The target is a dihydrofolate reductase, an enzyme of folate metabolism, from the DPANN group of archaea.

Target sequence: MDLVLIAAVAENNVIGYQRKMPWHIPVDLQHFKELTTPYPVIMGRETFESIPEMFRPLPNRPNIVLTNNSAYYSDNIHVAHSIENALEQAEILNNKKAYVIGGEKVFKETLPLAQTLEITEVHREYNGDTFFPEINPKMWVETQRTTHSTVDQQPSFSFVSYGRII

The starting binder is a helical miniprotein: MTKETAKKLAEKLEELYEETGDPLDVAEKMIDIIDKNGIEDADEIKTHLDYAAGFDDDEAIDYAIEYLRNVR

Here is the predicted structure of the unmutated complex.
Amino acid sequence: MDLVLIAAVAENNVIGYQRKMPWHIPVDLQHFKELTTPYPVIMGRETFESIPEMFRPLPNRPNIVLTNNSAYYSDNIHVAHSIENALEQAEILNNKKAYVIGGEKVFKETLPLAQTLEITEVHREYNGDTFFPEINPKMWVETQRTTHSTVDQQPSFSFVSYGRII
Amino acid sequence: MTKETAKKLAEKLEELYEETGDPLDVAEKMIDIIDKNGIEDADEIKTHLDYAAGFDDDEAIDYAIEYLRNVR
């Protein structure tokens, strides 16, 4: 099973502020859906609860929610109490690929295990309280980049793929 | 945002959606209008528009219209 981290990341490594993304880029949500469907998506509880209720769980893919709360419940999700268990469940559900979709703690813990990063580089700095881990250029190489210029108030951004060296 | 601003946004959202039927196009235009006009307390509606566009979801557009019509 290939483990992929997928995130939208500001120029200053911000991924969130007060449990929300600081930007609104509809094309990025379309990109996210296209890449992650129908594969398992692994996320922390706060990330899961940040998804609007009518899209929660994310449709057409298994949702695996990491929490230490043994009583945590939501309809049509898989609950995991460790990264190891989340990965085991993901492999049973789909032996080809799984996506980690956040938050900061889950990204930090899974980055050493990942084979690919699918990063939307948002070409602006934002105030934030959560960050994507540093992408070490000695361990990761950019394999693809597609840049989107936006007009007016929306930031420009790039869809960037990174492969693990070694 | 005010009730009056929310009603104007609902009318615009409905108009744009009737013209194109494309959640992505509508979401991008509505987010631009909100940001250009400095409309406050709009994060929830912009997040909803993001997801409506990303998932090509007509029901999410209808929900967004009703949300705006019911701002207190």

The site spans a target helix bearing Pro26, Leu29 and Lys33, and loops around His24, Phe55 and Asp152. All structures and outcomes here are inferred from a model's predictions rather than measured. Each design mutates the best one so far, called the parent. Mutated residues always belong to the binder.

## Design 1: positions 24, 28 and 51

Leu24 to Gln, Glu28 to Arg and Tyr51 to Pro together make binding far less likely, by the model, and no reliable pose emerges. In the parent, the first two meet target Pro26 from helix 2, while Tyr51 reaches from helix 3 to target Leu29, Ile51, Pro52 and Phe55. Proline removes that ring and may distort the helix, but no single mutation can be blamed.

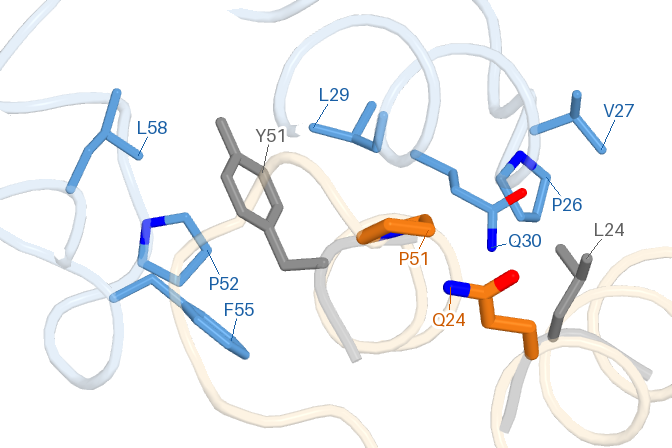
Tyr51 to Pro and Leu24 to Gln, overlaid on the parent's pose near target Pro26, Leu29 and Phe55, with old side chains gray, new ones orange and target residues blue. Each close-up shows one of several predicted models, with close polar atoms joined by dashes; the description keeps to bonds found in a majority of the models.

## Design 2: position 51

With Tyr51 to Ile alone, the binder is far less likely to bind, by the model, which cannot place it confidently. Isoleucine is hydrophobic but probably too short to span the patch the ring covers.

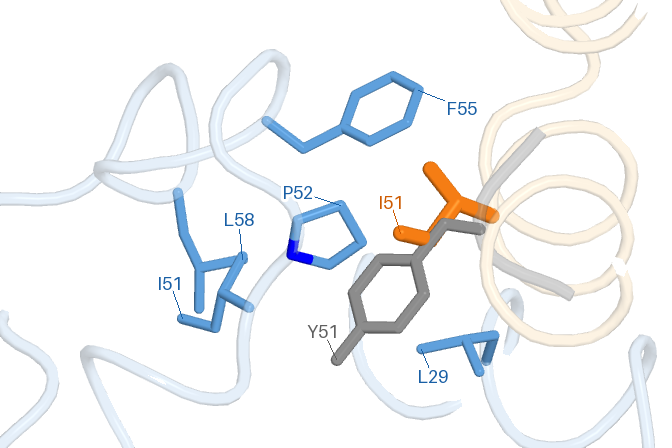
Tyr51 to Ile beside target Leu29, Ile51, Pro52 and Phe55.

## Design 3: positions 46, 47 and 50

Lys46 to Asn, Thr47 to Gln and Asp50 to Tyr, all in helix 3, lower the predicted chance of binding. Asn46 stays on target His24, Gln47 trades target Pro52 for Lys20, and Tyr50 spreads across the target from Met21 to Leu29, hydrogen bonding to the Ile25 backbone. Helix 2 loses contacts, perhaps displaced by the added bulk.

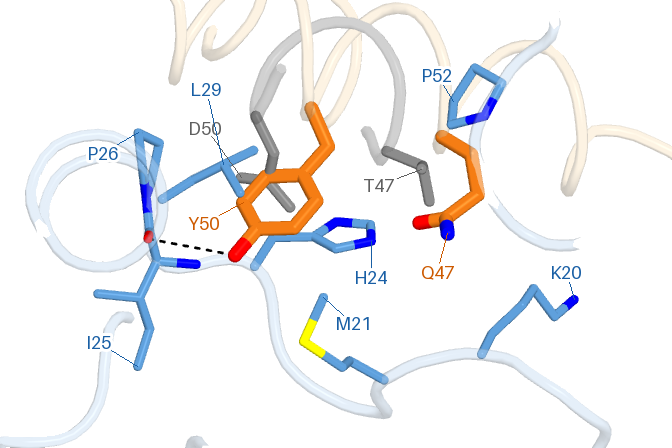
Asp50 to Tyr and Thr47 to Gln near target Lys20, His24, Ile25 and Pro52.

## Design 4: positions 28, 48 and 54

Glu28 to Tyr, His48 to Tyr and Gly54 to Leu leave the design about as likely to bind, by the model, so the parent stays. Tyr28 leaves target Pro26 to hydrogen bond with Asp152 and Gln154, Tyr48 adds target Phe55, and Leu54 settles against target Leu29, Phe32 and Lys33. Binder Phe55 loses target Lys33 and Arg61, which may offset the gains.

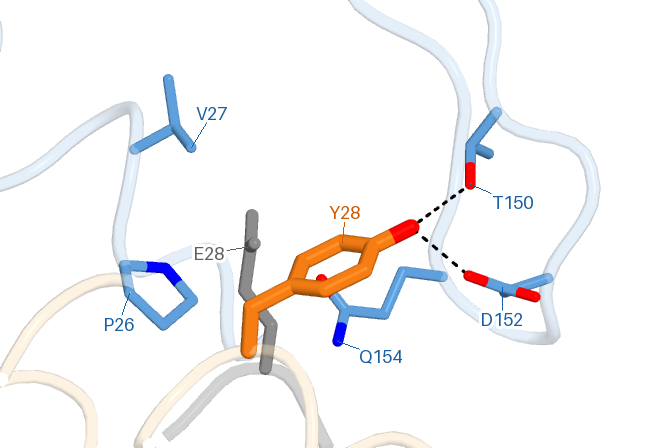
Glu28 to Tyr near target Pro26, Asp152 and Gln154.

## Design 5: position 46

Lys46 to Tyr is less likely to bind, by the model. Both side chains lie against target His24, so the ring finds no new partner, and binder Phe55 loses target Arg61. These contacts offer little explanation.

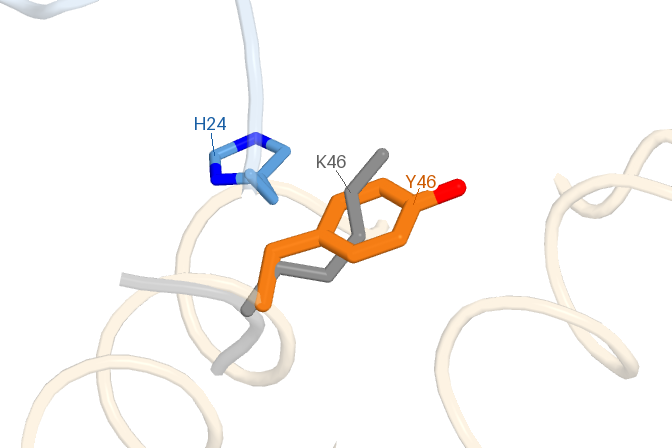
Lys46 to Tyr beside target His24.

## Design 6: positions 24, 31 and 63

Combining Leu24 to Glu, Ile31 to Met and Tyr63 to Asn makes predicted binding much less likely, with no dependable pose. The original residues cover target Pro26 and Val27, His24 and Pro26, and Met54, respectively. Putting polar groups on two of these hydrophobic contacts is a plausible cause.

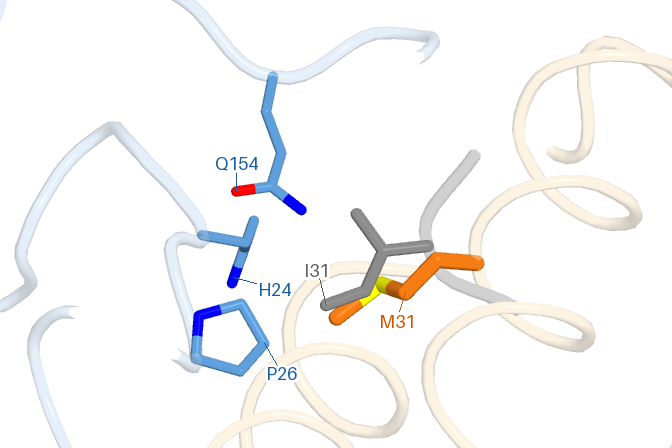
Ile31 to Met near target His24, Pro26 and Gln154.

## Design 7: position 50

Asp50 to Ser is more likely to bind, by the model, and becomes the parent. Serine gives up a hydrogen bond to target His24 and sits against target Pro26 and Leu29. A small, neutral residue probably suits these nonpolar neighbours better than a carboxylate, which is costly to strip of water.

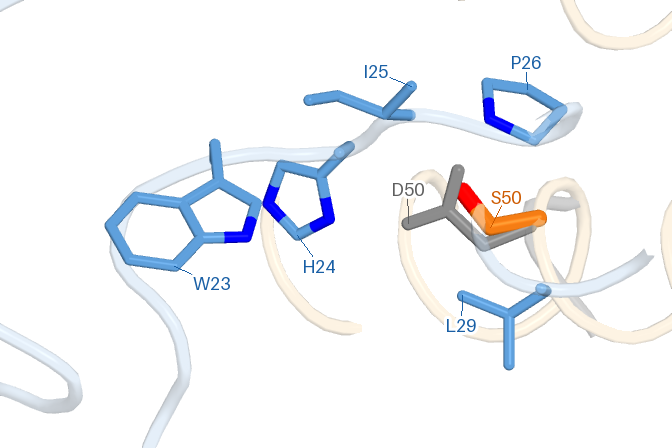
Asp50 to Ser near target His24, Pro26 and Leu29.

## Design 8: position 51

After Tyr51 to Arg, the model finds binding far less likely and settles on no convincing pose. Arginine has length, but it likely brings an unwelcome charge to the hydrophobic patch around target Leu29 and Phe55.

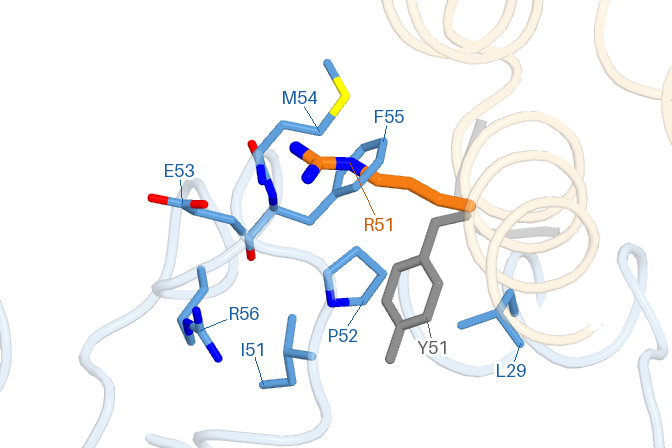
Tyr51 to Arg, overlaid on the parent's pose near target Leu29, Pro52 and Phe55.

## Design 9: positions 28, 43 and 55

Glu28 to Met, Asp43 to Glu and Phe55 to Ile give a design less likely to bind, by the model. Met28 adds target Val27, and Glu43 preserves the hydrogen bond to target His24. Ile55, in helix 3, keeps target Phe55 and Pro59 but loses Lys33 and Arg61. Its shorter reach is a suspect, though this design cannot isolate it.

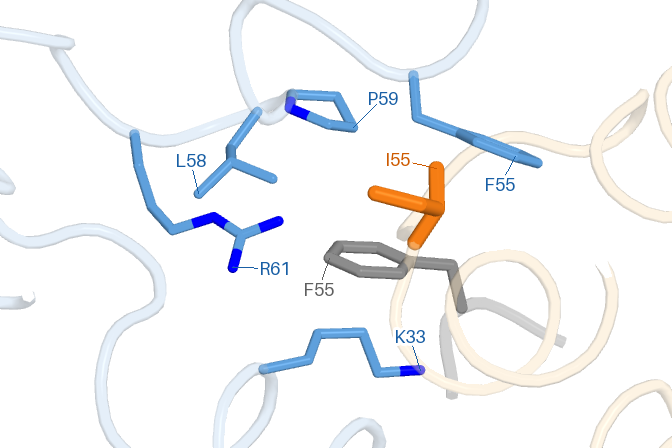
Phe55 to Ile near target Lys33, Phe55, Pro59 and Arg61.

## Design 10: position 54

Gly54 to Asp sharply reduces the modelled likelihood of binding, and the pose becomes uncertain. The glycine only grazes target Pro26, Leu29, Gln30 and Lys33. Since leucine was accommodated in design 4, buried charge seems a likelier problem than size.

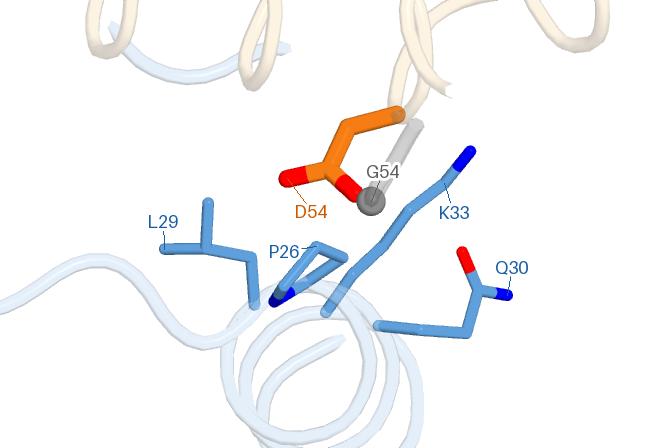
Gly54 to Asp near target Pro26, Leu29, Gln30 and Lys33.

## Design 11: positions 48, 51 and 63

His48 to Asn, Tyr51 to Trp and Tyr63 to Lys make the design more likely to bind, by the model, and all three carry forward. Asn48 lets go of target Pro52, while Lys63 stays on target Met54. Trp51 keeps the tyrosine's partners and adds target Leu58. The larger ring may fill the patch better, but the gain belongs to the set.

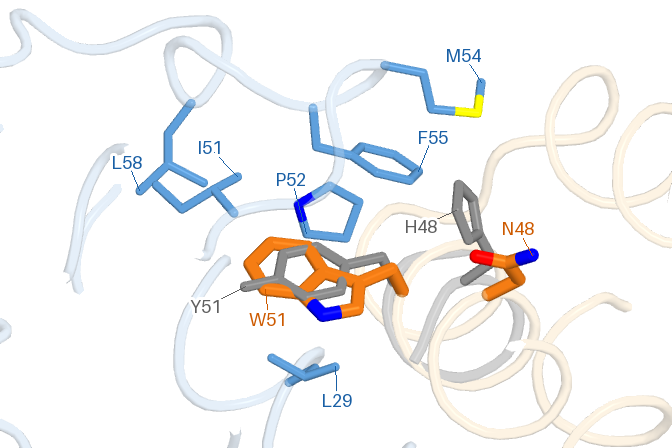
Tyr51 to Trp and His48 to Asn near target Leu29, Pro52, Phe55 and Leu58.

## Design 12: position 32

Asp32 to Asn leaves the predicted chance of binding essentially unchanged and is not kept. It removes a negative charge near target Asp152, but the asparagine hardly reaches that loop. The repulsion may matter little, perhaps because water screens it.

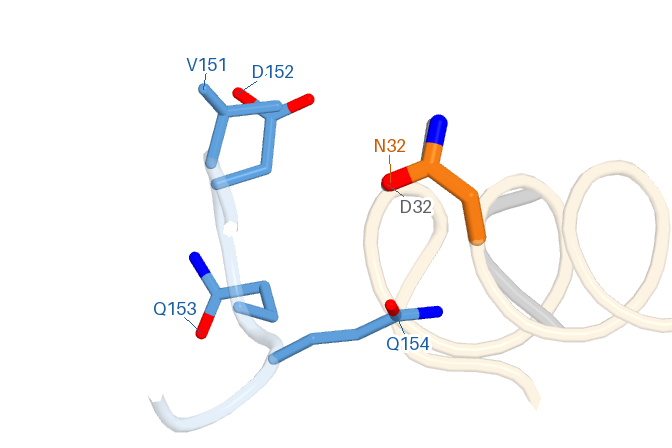
Asp32 to Asn near target Asp152 and Gln154.

## Design 13: position 60

By the model, Ala60 to Val in helix 4 is less likely to bind. Both residues touch target Met54 and Phe55, so the contacts do not explain the drop. Valine's branched side chain may fit a helix less comfortably.

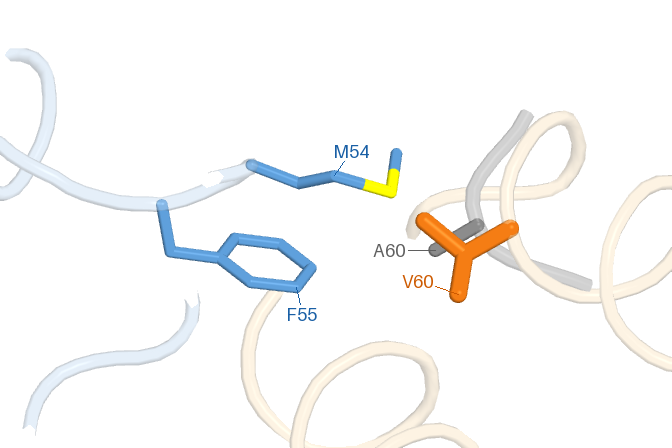
Ala60 to Val beside target Met54 and Phe55.

## Design 14: position 53

Ala53 to Phe makes binding far less likely, by the model. The alanine skims target Pro26 and Gln30, whereas the ring finds no stable partner. Binder Asp57 and Ala60 also lose target Phe55, suggesting that the bulk disturbs how the binder sits.

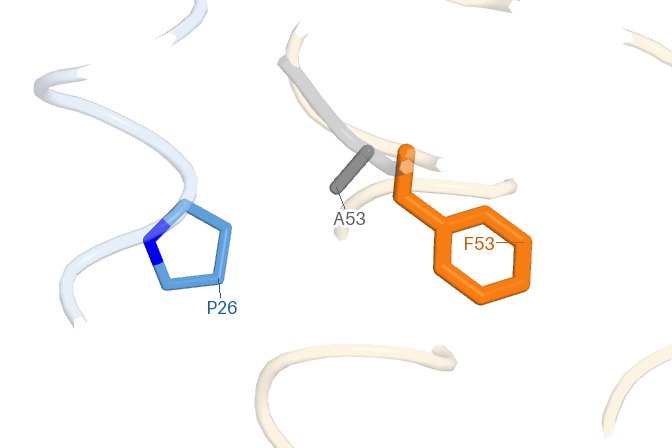
Ala53 to Phe near target Pro26.

## Design 15: position 50

Ser50 to Asp lowers the likelihood of binding, by the model. The hydrogen bond to target His24 returns and the contact with target Pro26 goes. This mirrors design 7: the bond apparently does not repay the cost of placing a charge here.

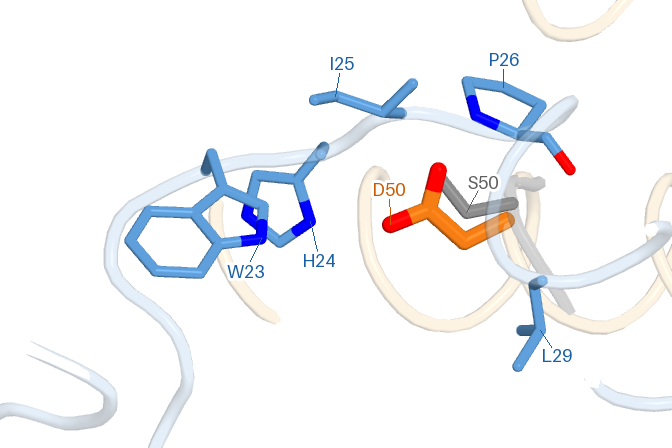
Ser50 to Asp near target His24, Pro26 and Leu29.

## Design 16: position 24

With Leu24 to Ala, predicted binding becomes much less likely. Alanine cannot reach target Pro26 and Val27 as leucine does, and binder Ala27 and Ser50 also slip off that proline. Leucine seems to anchor this side of the interface, consistent with designs 1 and 6.

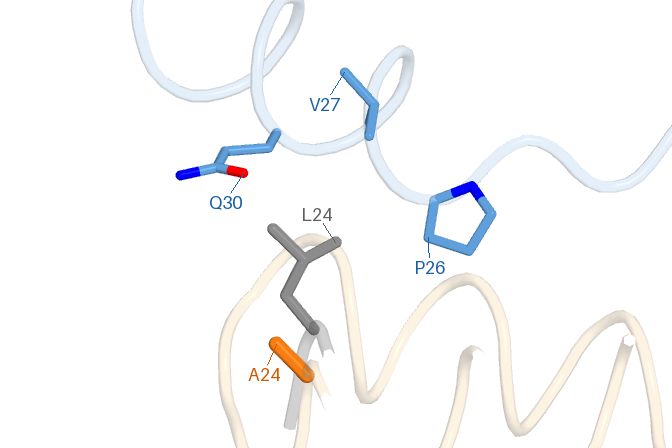
Leu24 to Ala near target Pro26 and Val27.

## Design 17: position 52

Ala52 to Lys is more likely to bind, by the model, and becomes the parent. The alanine only brushes target Phe55, while lysine lies against both Met54 and Phe55 of the target. Its hydrocarbon stem probably covers them while the charged tip stays in water. Binder Glu28 and Asp32 also gain target Val151.

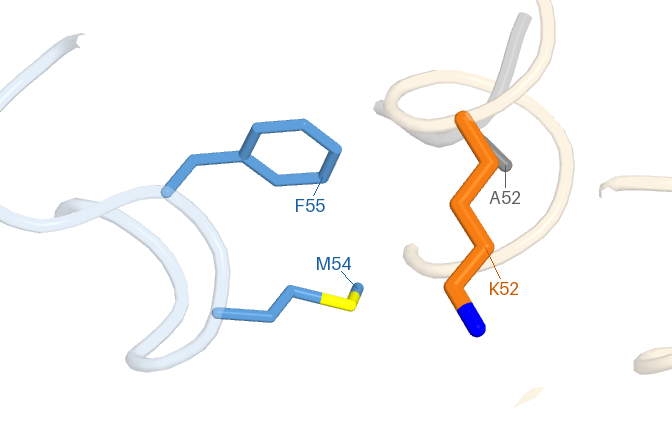
Ala52 to Lys beside target Met54 and Phe55.

## Design 18: position 55

Phe55 to Ile, now alone, is far less likely to bind, by the model. The parent's ring contacts target Phe32, Lys33, Phe55, Leu58 and Pro59. Isoleucine packs only against Pro59, and a backbone hydrogen bond to target Lys33 evidently cannot replace the lost coverage.

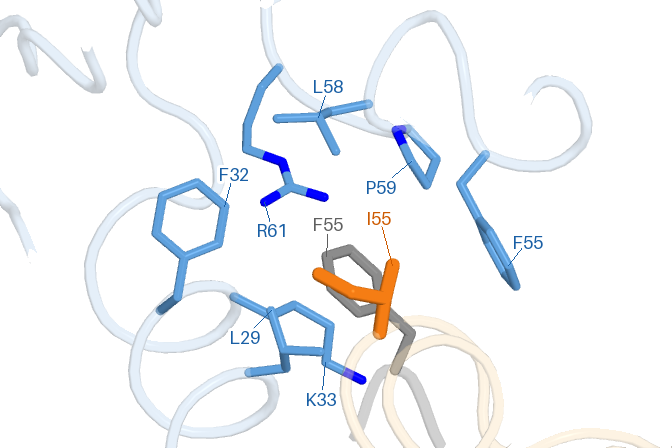
Phe55 to Ile among target Phe32, Lys33, Phe55, Leu58 and Pro59.

## Design 19: positions 35, 55 and 67

For Asp35 to Asn, Phe55 to Ile and Tyr67 to Trp, the model rates binding far less likely. Asn35 trades a hydrogen bond to target Gln154 for contact with Gln153, and position 67 stays clear of the target. Ile55 again loses most of the ring's packing, which design 18 suggests is enough to explain the fall.

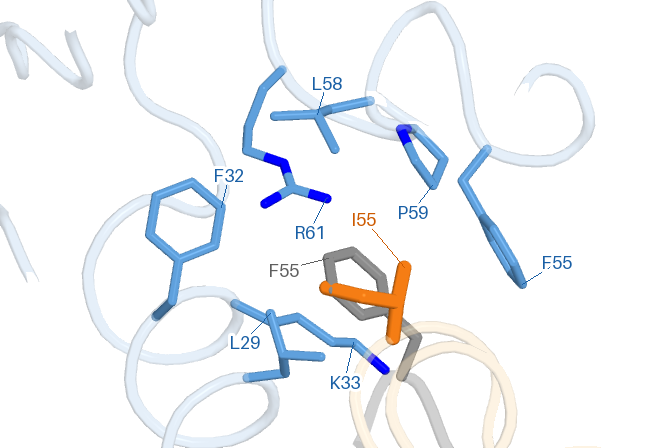
Phe55 to Ile near target Phe32, Lys33, Phe55 and Leu58.

## What the predictions favor

Design 17 is the best overall, with a confidently modelled interface, and is far more likely to bind than the start, by the model. It carries His48 to Asn, Asp50 to Ser, Tyr51 to Trp, Ala52 to Lys and Tyr63 to Lys.

Final sequence: MTKETAKKLAEKLEELYEETGDPLDVAEKMIDIIDKNGIEDADEIKTNLSWKAGFDDDEAIDKAIEYLRNVR

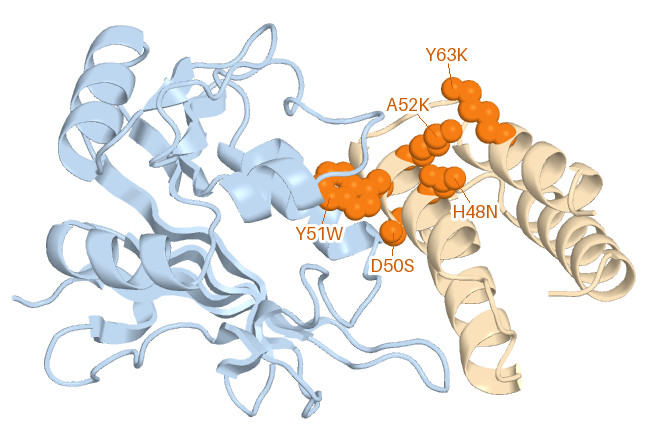
The final complex, with the target pale blue, the binder pale orange and side chains that differ from the start as orange spheres.

The predictions favor three hydrophobic anchors on the binder: leucine at 24 against target Pro26, a large aromatic at 51 across target Leu29, Ile51, Pro52, Phe55 and Leu58, and phenylalanine at 55 reaching target Phe32, Lys33 and Pro59. Around them, they favor a small neutral residue at binder position 50, lysine at 52 over target Met54 and Phe55, and alanine at 53 and 60.

Modelled salt bridges line the rim, joining binder Lys36, Asp43 and Asp56 to target Asp152, Lys20 and Lys33, respectively, though none is tested alone. The predictions argue against shrinking the anchors, placing charge at binder position 51, putting aspartate at 50 or 54, and adding bulk at 53.